Researcher: The target is a YdhG-like domain-containing protein from the Terrabacteria group, possibly just one domain of it. The site spans strands, loops and a helical stretch, mixing tyrosines with aliphatic and charged residues.

Target sequence: MPAQKKLSTVDEYIQSFPKEVQNALGKIRRTLHKAVPGAVETISYGIPCLKVDSRYLVYFAGWKNHISLYPIPSGTPAYRKKIADYVAGKGTLKFPLTESIPLDIVEDTVKLLLKDKKGALY

Starting nanobody sequence: QVQLQESGGGLVQPGGSLRLSCAASGTTSSYLPMGWYRQAPGKERELVASIFLNSITKYAESVEGRFTISRDNVKNTLYLQMNSLKPEDTAMYYCRDDYWGSWGQGTQVTVSS

Predicted structure:
């Protein structure tokens, strides 16, 4: 195996994938930044992550046939119904590349994660 | 809130093995980073092992090849298998949820002949 390239930026991470995955990751990235102005990008355990106030908020990752988003926030019954087809296990949203990425769900998710983090600071 | 409870510590002879468990409650997220840390008397707390996505692991150089971190997301439990234990491994071992920053109370591991 070639030495695993240390991917230290989200740009480098995204560029390591085929174009279809790059396009999907780009849509996720832009949606997350629009939803959380002032978020800072980093790579944590080799995976793109956004931080707010020095706290980890959301992770997203590319795969051969899907994009994943971690974790799943607390949410209303309406939100849980909206995401039901994308839930993989207890903490992962999985978005197949064979379908349009539901960017409204991505936006709702990160806003709820931010609410969860602010609630934990009480 | 996330609550963490460690177990499995104890007294063991050099060369022996122990398996630590960390039961997590209140957490709803699998695949988030968790880790084991340890603190020996008079020393700073140090990372021993960490895991993300059940497959991306990091180990302190001093334990690599001897310790194995794993996670059971159904039971919401983090494990540390410790083999070939040495007196230098004597410490209080703590479980941590790196996403929320929560610590367990710790479990003592003592390696002595």
């Amino acid at each position: 195996m070639p030495a695993q390239k240390k991917l230290s930026t989200v740009d480098e991470y995204i560029q390591s994938f085929p174009k279809e995955v790059q396009n999907a990751l780009g849509k996720i990235r832009r949606t997350l930044h629009k939803a959380v102005p002032g978020a800072v990008e980093t790579i944590s355990y080799g995976i793109p992550c956004l931080k707010v106030d020095s706290r980890y908020l959301v992770y997203f990752a590319g795969w051969k046939n899907h994009i994943s988003l971690y974790p799943i926030p607390s949410g209303t019954p309406a939100y849980r119904k909206k995401i039901a087809d994308y839930v993989a296990g207890k903490g992962t949203l999985k978005f197949p590349l064979t379908e349009s990425i539901p960017l409204d769900i991505v936006e709702d998710t990160v806003k709820l994660l931010l609410k969860d983090k602010k609630g934990a600071l009480y | 809130q996330v609550q963490l409870q460690e177990s499995g510590g104890g007294l063991v002879q050099p060369g022996g093995s122990l398996r630590l468990s960390c039961a997590a409650s209140g957490t709803t997220s699998s695949y988030l980073p968790m880790g084991w840390y340890r603190q020996a008397p008079g020393k700073e707390r140090e990372l021993v092992a960490s895991i993300f996505l059940n497959s991306i692991t990091k180990y302190a150089e001093s334990v690599e090849g001897r310790f194995t971190i794993s996670r059971d997301n159904v039971k919401n439990t983090l494990y540390l298998q410790m083999n070939s234990l040495k007196p230098e491994d004597t410490a209080m071992y703590y479980c941590r949820d790196d996403y929320w920053g929560s610590w367990g109370q710790g479990t003592q591991v003592t390696v002595s002949s």

How do the two meet?

Modeller: All structures and binding outcomes here are computed rather than measured. Numbering runs sequentially along each chain, not by an antibody scheme. Of the nanobody's binding loops, CDR1 lies against target Y45, Y59, Y70 and P71, and CDR2 meets target Y45, I47, Y59 and Y70. CDR3 reaches target Y56, L57, P71 and the helix around K117.

Researcher: With the starting design as the current lead, what do S50I in CDR2 and Y99N in CDR3 do together?

Modeller: That candidate is expected to be a far weaker binder. In the lead, S50 hydrogen-bonds to target Y45, while Y99 nestles among target Y56, L57, P71 and K117 and hydrogen-bonds to the L57 backbone. Isoleucine has no hydroxyl and asparagine no ring, so either swap could hurt. No reliable bound structure emerges to show their contacts.

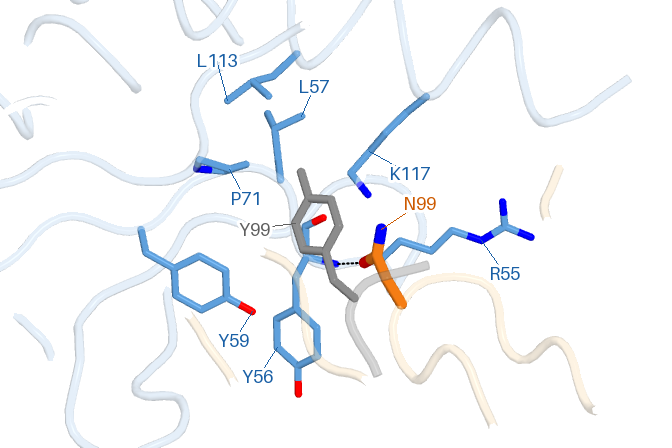
Y99N is shown near target Y56, L57, P71 and K117, with the old side chain gray, the new one orange and target residues blue. Dashes in these pictures mark polar contacts in a single prediction; only those that persist from model to model count as bonds in the text.

Researcher: What about F52L with I56V, both in CDR2?

Modeller: The expected result is a weaker binder. Both original residues rest on target Y45 and I47, and F52 also reaches target Y59. The smaller replacements probably cover this hydrophobic patch less fully, though their placement is uncertain and their effects cannot be separated.

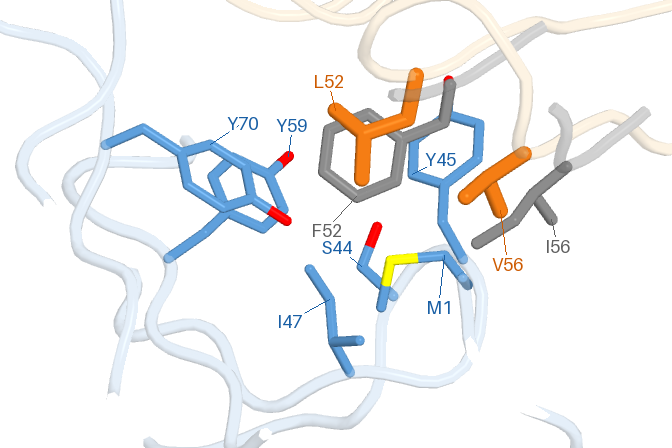
F52L and I56V appear with target Y45, I47, Y59 and Y70.

Researcher: And S29Q in CDR1 combined with F52S?

Modeller: This too is expected to be a weaker binder. Binder S29 only grazes target P71 and G91, whereas serine at 52 removes a whole ring from the hydrophobic patch. That makes F52S the likelier cause, but it is not isolated, and the new contacts are unresolved.

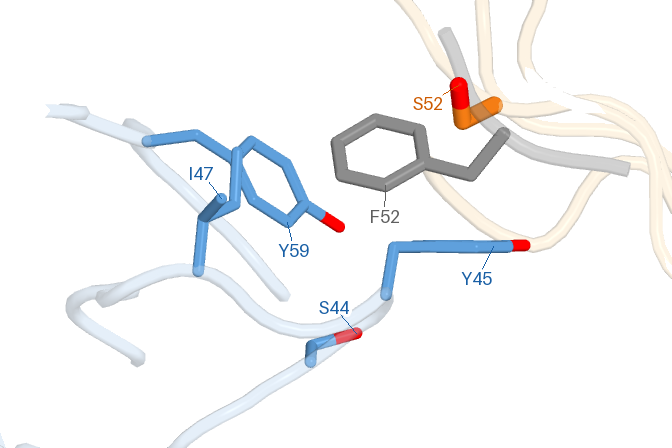
F52S is drawn beside target Y45, I47 and Y59.

Researcher: How does Y99F fare alone?

Modeller: It is expected to be a weaker binder. Phenylalanine keeps the ring but lacks the hydroxyl that bonds to the backbone of target L57. The candidate cannot be placed reliably, but the result suggests that this hydrogen bond helps seat the ring.

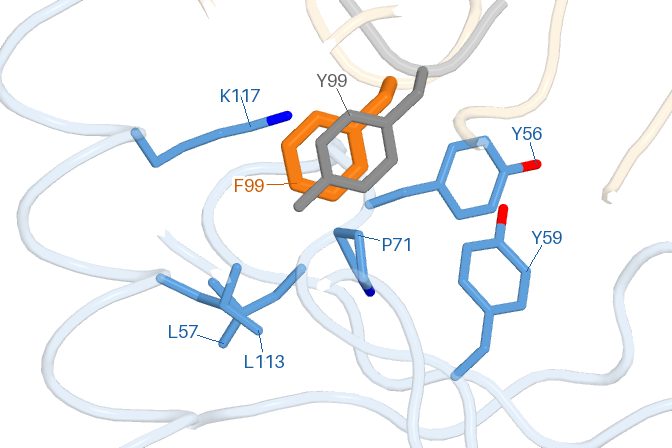
Y99F is shown among target Y56, L57, P71 and K117.

Researcher: What does Y99Q give?

Modeller: A far weaker binder is expected. Glutamine can hydrogen-bond, but offers no broad, flat face to target Y56, L57 and P71. Its position is unclear, though a greater loss than with phenylalanine implies that the ring matters as well.

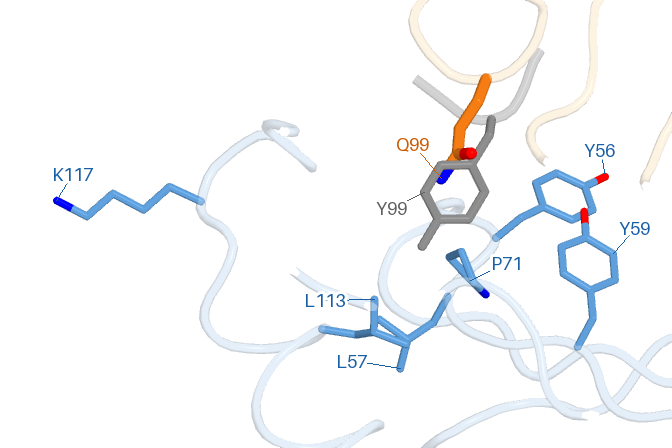
Target Y56, L57, P71 and K117 surround the Y99Q swap.

Researcher: Suppose L32V in CDR1 accompanies Y99R.

Modeller: The pair is expected to make a far weaker binder, with no dependable bound arrangement. Valine shortens a side chain that leans on target P71, and arginine replaces the ring with a positive charge that could sit badly near target K117. Either may contribute.

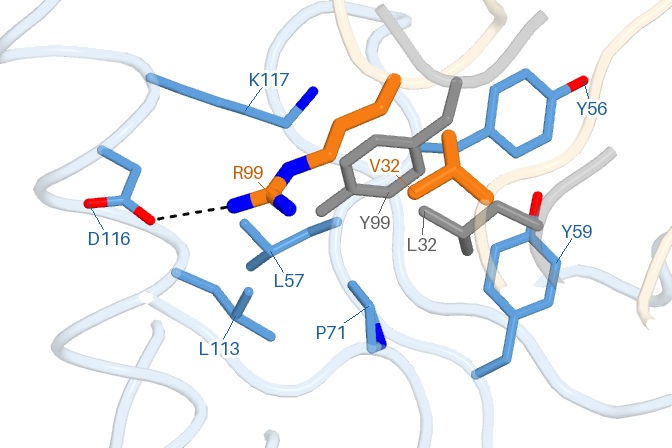
Y99R and L32V appear with target Y56, L57, P71 and K117.

Researcher: What happens with S30N in CDR1?

Modeller: It is expected to be about as strong a binder as the current lead, so it is not kept. Serine brushes target K90, and asparagine makes no lasting contact, so little seems to be lost or gained.

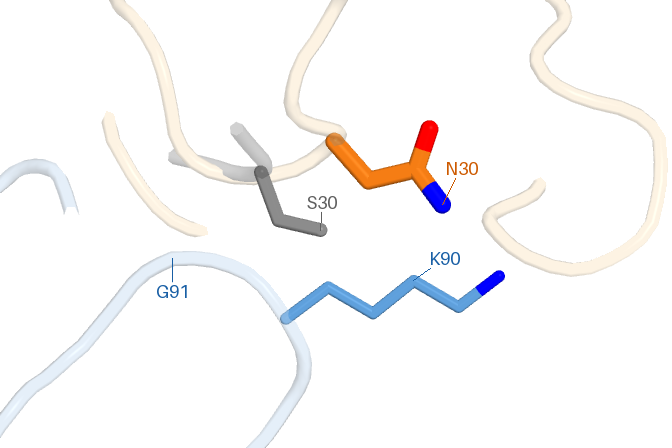
S30N is shown with target K90 and G91.

Researcher: How about Y99V?

Modeller: That is expected to be a much weaker binder. Valine is hydrophobic but short, and it cannot supply tyrosine's side-chain bond to target L57. Hydrophobicity alone appears insufficient, although there is no trustworthy structure to inspect.

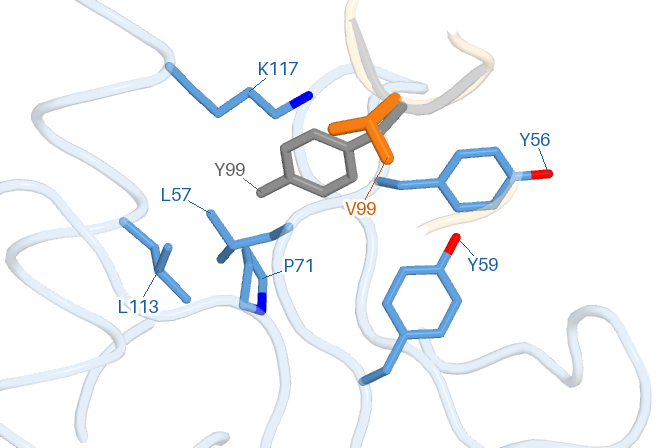
The Y99V variant is laid onto the earlier design's pose beside target Y56, L57, P71 and K117.

Researcher: And S30K?

Modeller: Predicted binding is essentially unchanged, and the lead stands. The faint contact with target K90 disappears and lysine finds no steady partner, which suggests that position 30 contributes little in this design.

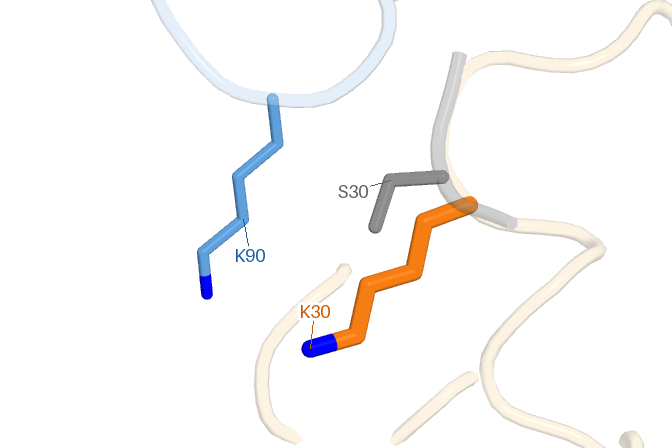
S30K appears near target K90, with the old binder laid onto the new pose.

Researcher: What comes of Y99S?

Modeller: The candidate is expected to be a far weaker binder. Serine has a hydroxyl, but so close to its own backbone that it probably cannot reach target L57, and it has no ring to lay against target Y56 and P71. This is an inference from the chemistry, since the bound arrangement is uncertain.

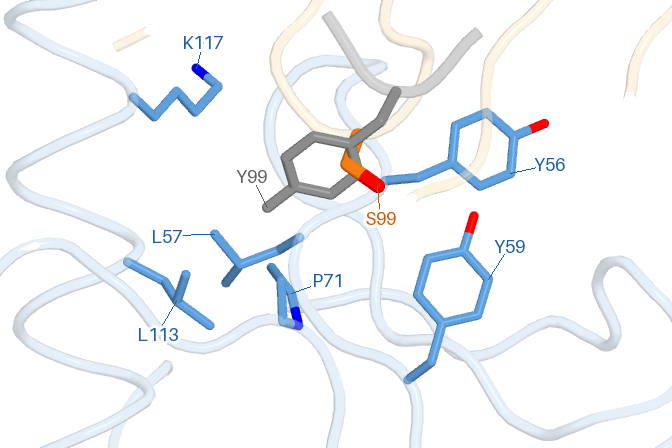
Y99S is drawn with target Y56, L57, P71 and K117.

Researcher: What does S29R do in CDR1?

Modeller: It is expected to be neither a stronger nor a weaker binder, and serine stays. Arginine trades glancing contacts with target P71 and G91 for equally slight ones with target I72 and P73, without forming a salt bridge.

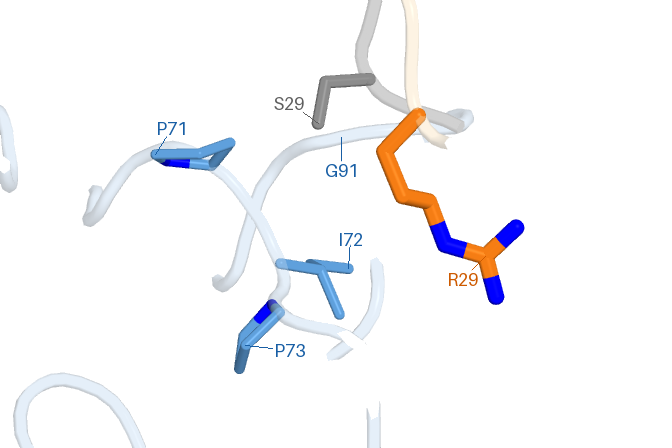
S29R is shown beside target P71, I72, P73 and G91.

Researcher: How do P33E in CDR1 and W100K in CDR3 fare together?

Modeller: They are expected to give a binder of about the same strength, so the starting design remains the current lead. Proline rests on target Y45 and Y59, while glutamate keeps the Y45 contact and hydrogen-bonds to Y59. Tryptophan lies along target D116, K117 and A120, but lysine holds no contact there.

The nanobody also shifts, so that its L32 meets target Y70 and its S50 stops packing against target Y45. Gains and losses may cancel, or both swaps may matter little. The pair cannot tell us which.

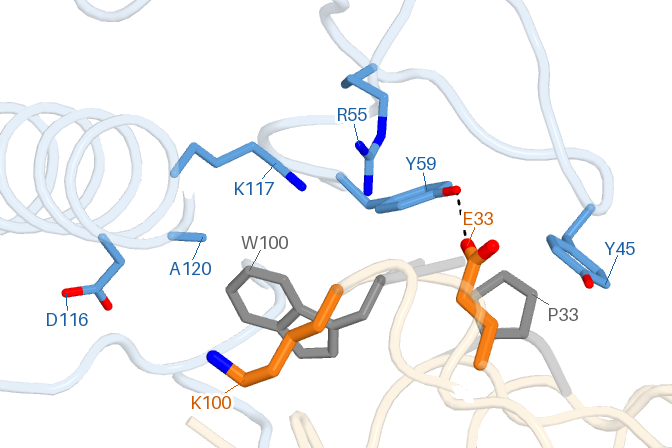
P33E and W100K appear with target Y45, Y59, D116, K117 and A120.

Researcher: What about G101E in CDR3?

Modeller: This candidate is expected to be a stronger binder, and it becomes the current lead. Glycine has no lasting contact, whereas glutamate just reaches target S54, R55 and Y56. Its negative charge may be attracted to R55, and replacing a flexible glycine may steady the loop. The contacts are faint, however, and binder I56 loses its packing against target Y45, so they do not fully explain the gain.

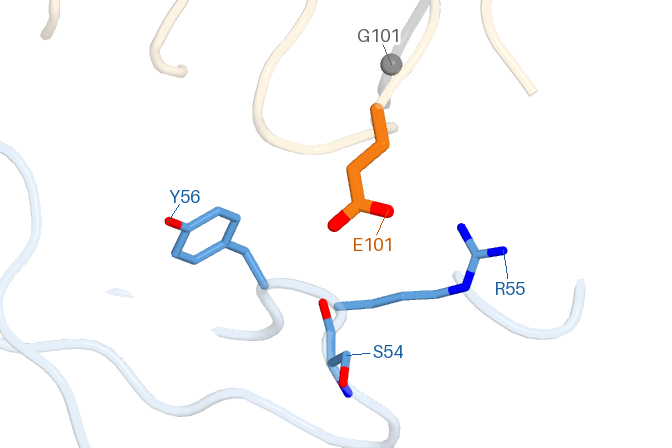
G101E is drawn near target S54, R55 and Y56.

Researcher: From that lead, what do L32W and E101M give?

Modeller: A far weaker binder is expected. Tryptophan is much bulkier than the leucine that leans on target P71 and may not fit, while methionine removes the negative charge near target R55. With no reliable structure and two swaps at once, neither can be singled out. L32 and E101 stay in the binder.

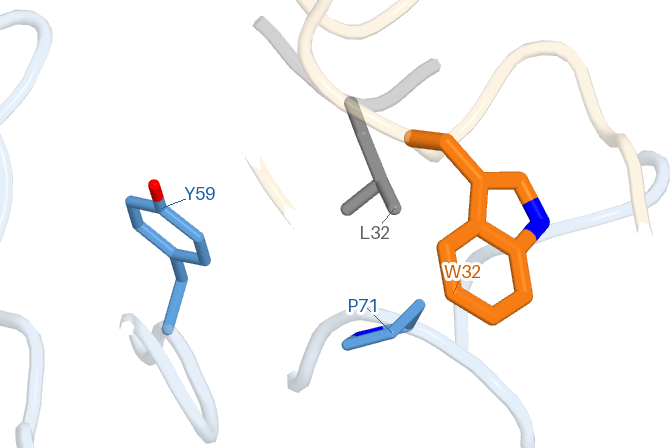
L32W is shown with target Y59 and P71.

Researcher: And L53I in CDR2?

Modeller: It is expected to bind about as well as the current lead, which keeps its leucine. Both side chains rest against target Y70. They share the same size and hydrophobic character, so this contact seems indifferent to where the side chain branches.

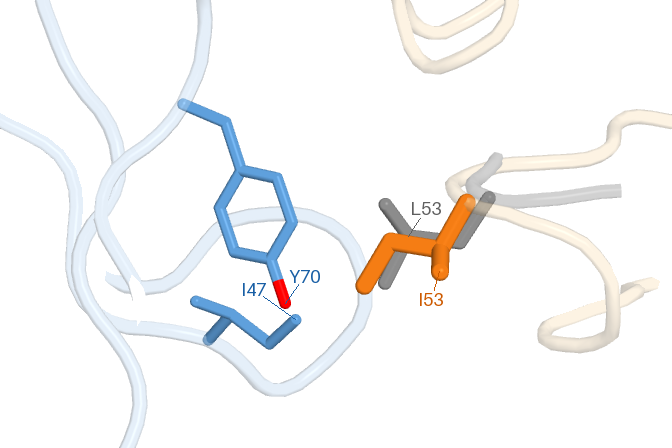
L53I appears beside target I47 and Y70.

Researcher: How does L32F fare alone?

Modeller: It is expected to be a weaker binder and is not kept. Phenylalanine retains leucine's contact with target P71 and adds target Y56 and Y59, but its neighbours change too. Binder Y99 loses its packing against target Y56 and its hydrogen bond to the L57 backbone, and binder W100 comes away from target K117.

New contacts from binder Y99 to target L113 and from binder E101 to target R55 apparently do not compensate. The larger ring probably crowds Y99 out of its seat, which shows how a swap can add contacts of its own while spoiling more valuable ones.

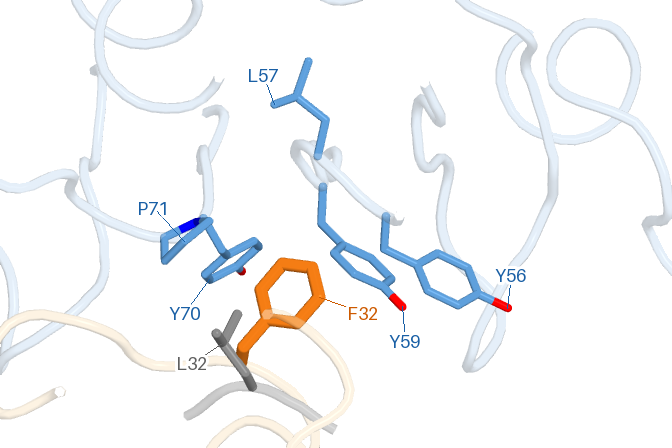
Target Y56, L57, Y59, Y70 and P71 are drawn around the L32F swap.

Researcher: What happens with P33I?

Modeller: A stronger binder is expected, and the current lead now carries both P33I and G101E. Isoleucine meets the same two target residues as proline, Y45 and Y59, whose rings suit a hydrophobic partner. Elsewhere, binder L32 gains target Y70, binder I56 regains target Y45, and N76 in the nanobody framework hydrogen-bonds to target K90. A hydrogen bond from binder D98 to target Y45 is lost. Removing proline's backbone constraint may let CDR1 and its surroundings settle more closely onto the site.

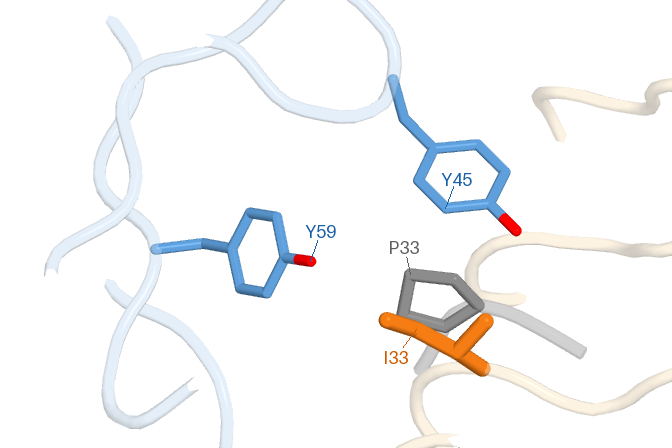
P33I is shown with target Y45 and Y59.

Researcher: What does Y99V do in this lead?

Modeller: Once more it is expected to be a far weaker binder, so tyrosine stays. This time the contacts can be seen. Valine keeps the backbone hydrogen bond to target K117, which needs no particular side chain. It loses the packing against target Y56, L57, P71 and K117 and the bond to the L57 backbone, while binder I56 comes off target Y45. The gains at positions 33 and 101 evidently cannot stand in for the tyrosine.

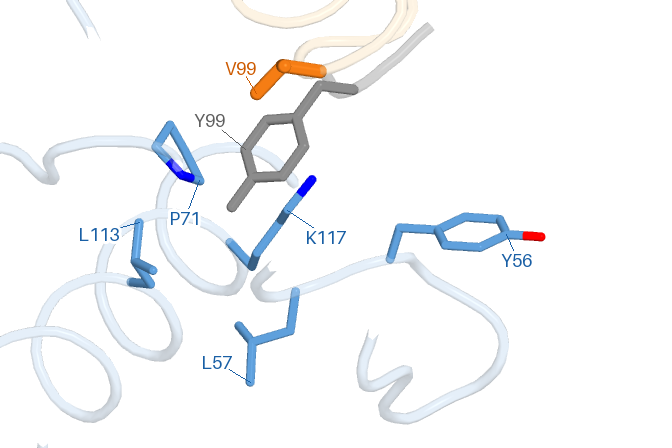
Y99V appears among target Y56, L57, P71, L113 and K117.

Researcher: And S29D combined with L32I, both in CDR1?

Modeller: The pair is expected to make a stronger binder and becomes the current lead. In the preceding lead, S29 has no lasting contact, whereas aspartate lies against target K90, where opposite charges may help. Isoleucine keeps leucine's contacts with target Y59, Y70 and P71 and adds G91, changing shape without adding bulk.

Binder S30 now hydrogen-bonds to the backbones of target I72 and K90, and the backbone of framework V74 bonds to target K90, although binder W100 loses target A120. A closer fit around K90 plausibly explains the gain, but neither swap can take the credit alone.

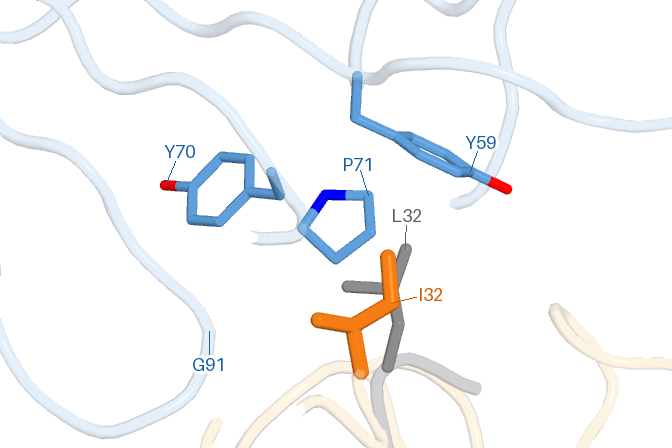
L32I is drawn with target Y59, Y70, P71 and G91.

Researcher: Which design is best overall?

Modeller: The one carrying S29D, L32I, P33I and G101E. It is expected to be a far stronger binder than the starting nanobody, and its predicted interface is moderately confident. In that complex, binder E101 forms a salt bridge with target R55, and framework residues N73, V74 and N76 all hydrogen-bond to target K90.

Final nanobody sequence: QVQLQESGGGLVQPGGSLRLSCAASGTTDSYIIMGWYRQAPGKERELVASIFLNSITKYAESVEGRFTISRDNVKNTLYLQMNSLKPEDTAMYYCRDDYWESWGQGTQVTVSS

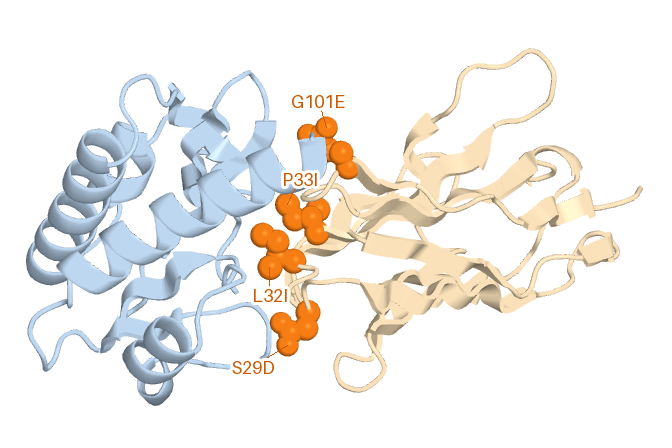
The whole final complex is shown with the target pale blue, the binder pale orange and the side chains that differ from the start as orange spheres.

Researcher: What does this target want from a binder?

Modeller: Above all, the predictions favor tyrosine at binder position 99, with its ring among target Y56, L57, P71 and K117 and its hydroxyl on the L57 backbone. They also favor hydrophobic cover for target Y45, I47, Y59 and Y70, supplied by binder I32, I33, F52 and I56, with either leucine or isoleucine at 53. Binder S50 adds a hydrogen bond to target Y45, though its value is never isolated.

Around that core, they favor acidic side chains facing positive ones: glutamate at 101 by target R55 and, with less certainty, aspartate at 29 by target K90. Position 30 tolerates swaps in the starting design, but its serine makes hydrogen bonds in the final one, so that freedom may not carry over.

The predictions argue against replacing binder Y99, even with phenylalanine, and against a bulky aromatic at 32, which appears to disturb that tyrosine. On the evidence of paired swaps, they also disfavor shrinking binder F52.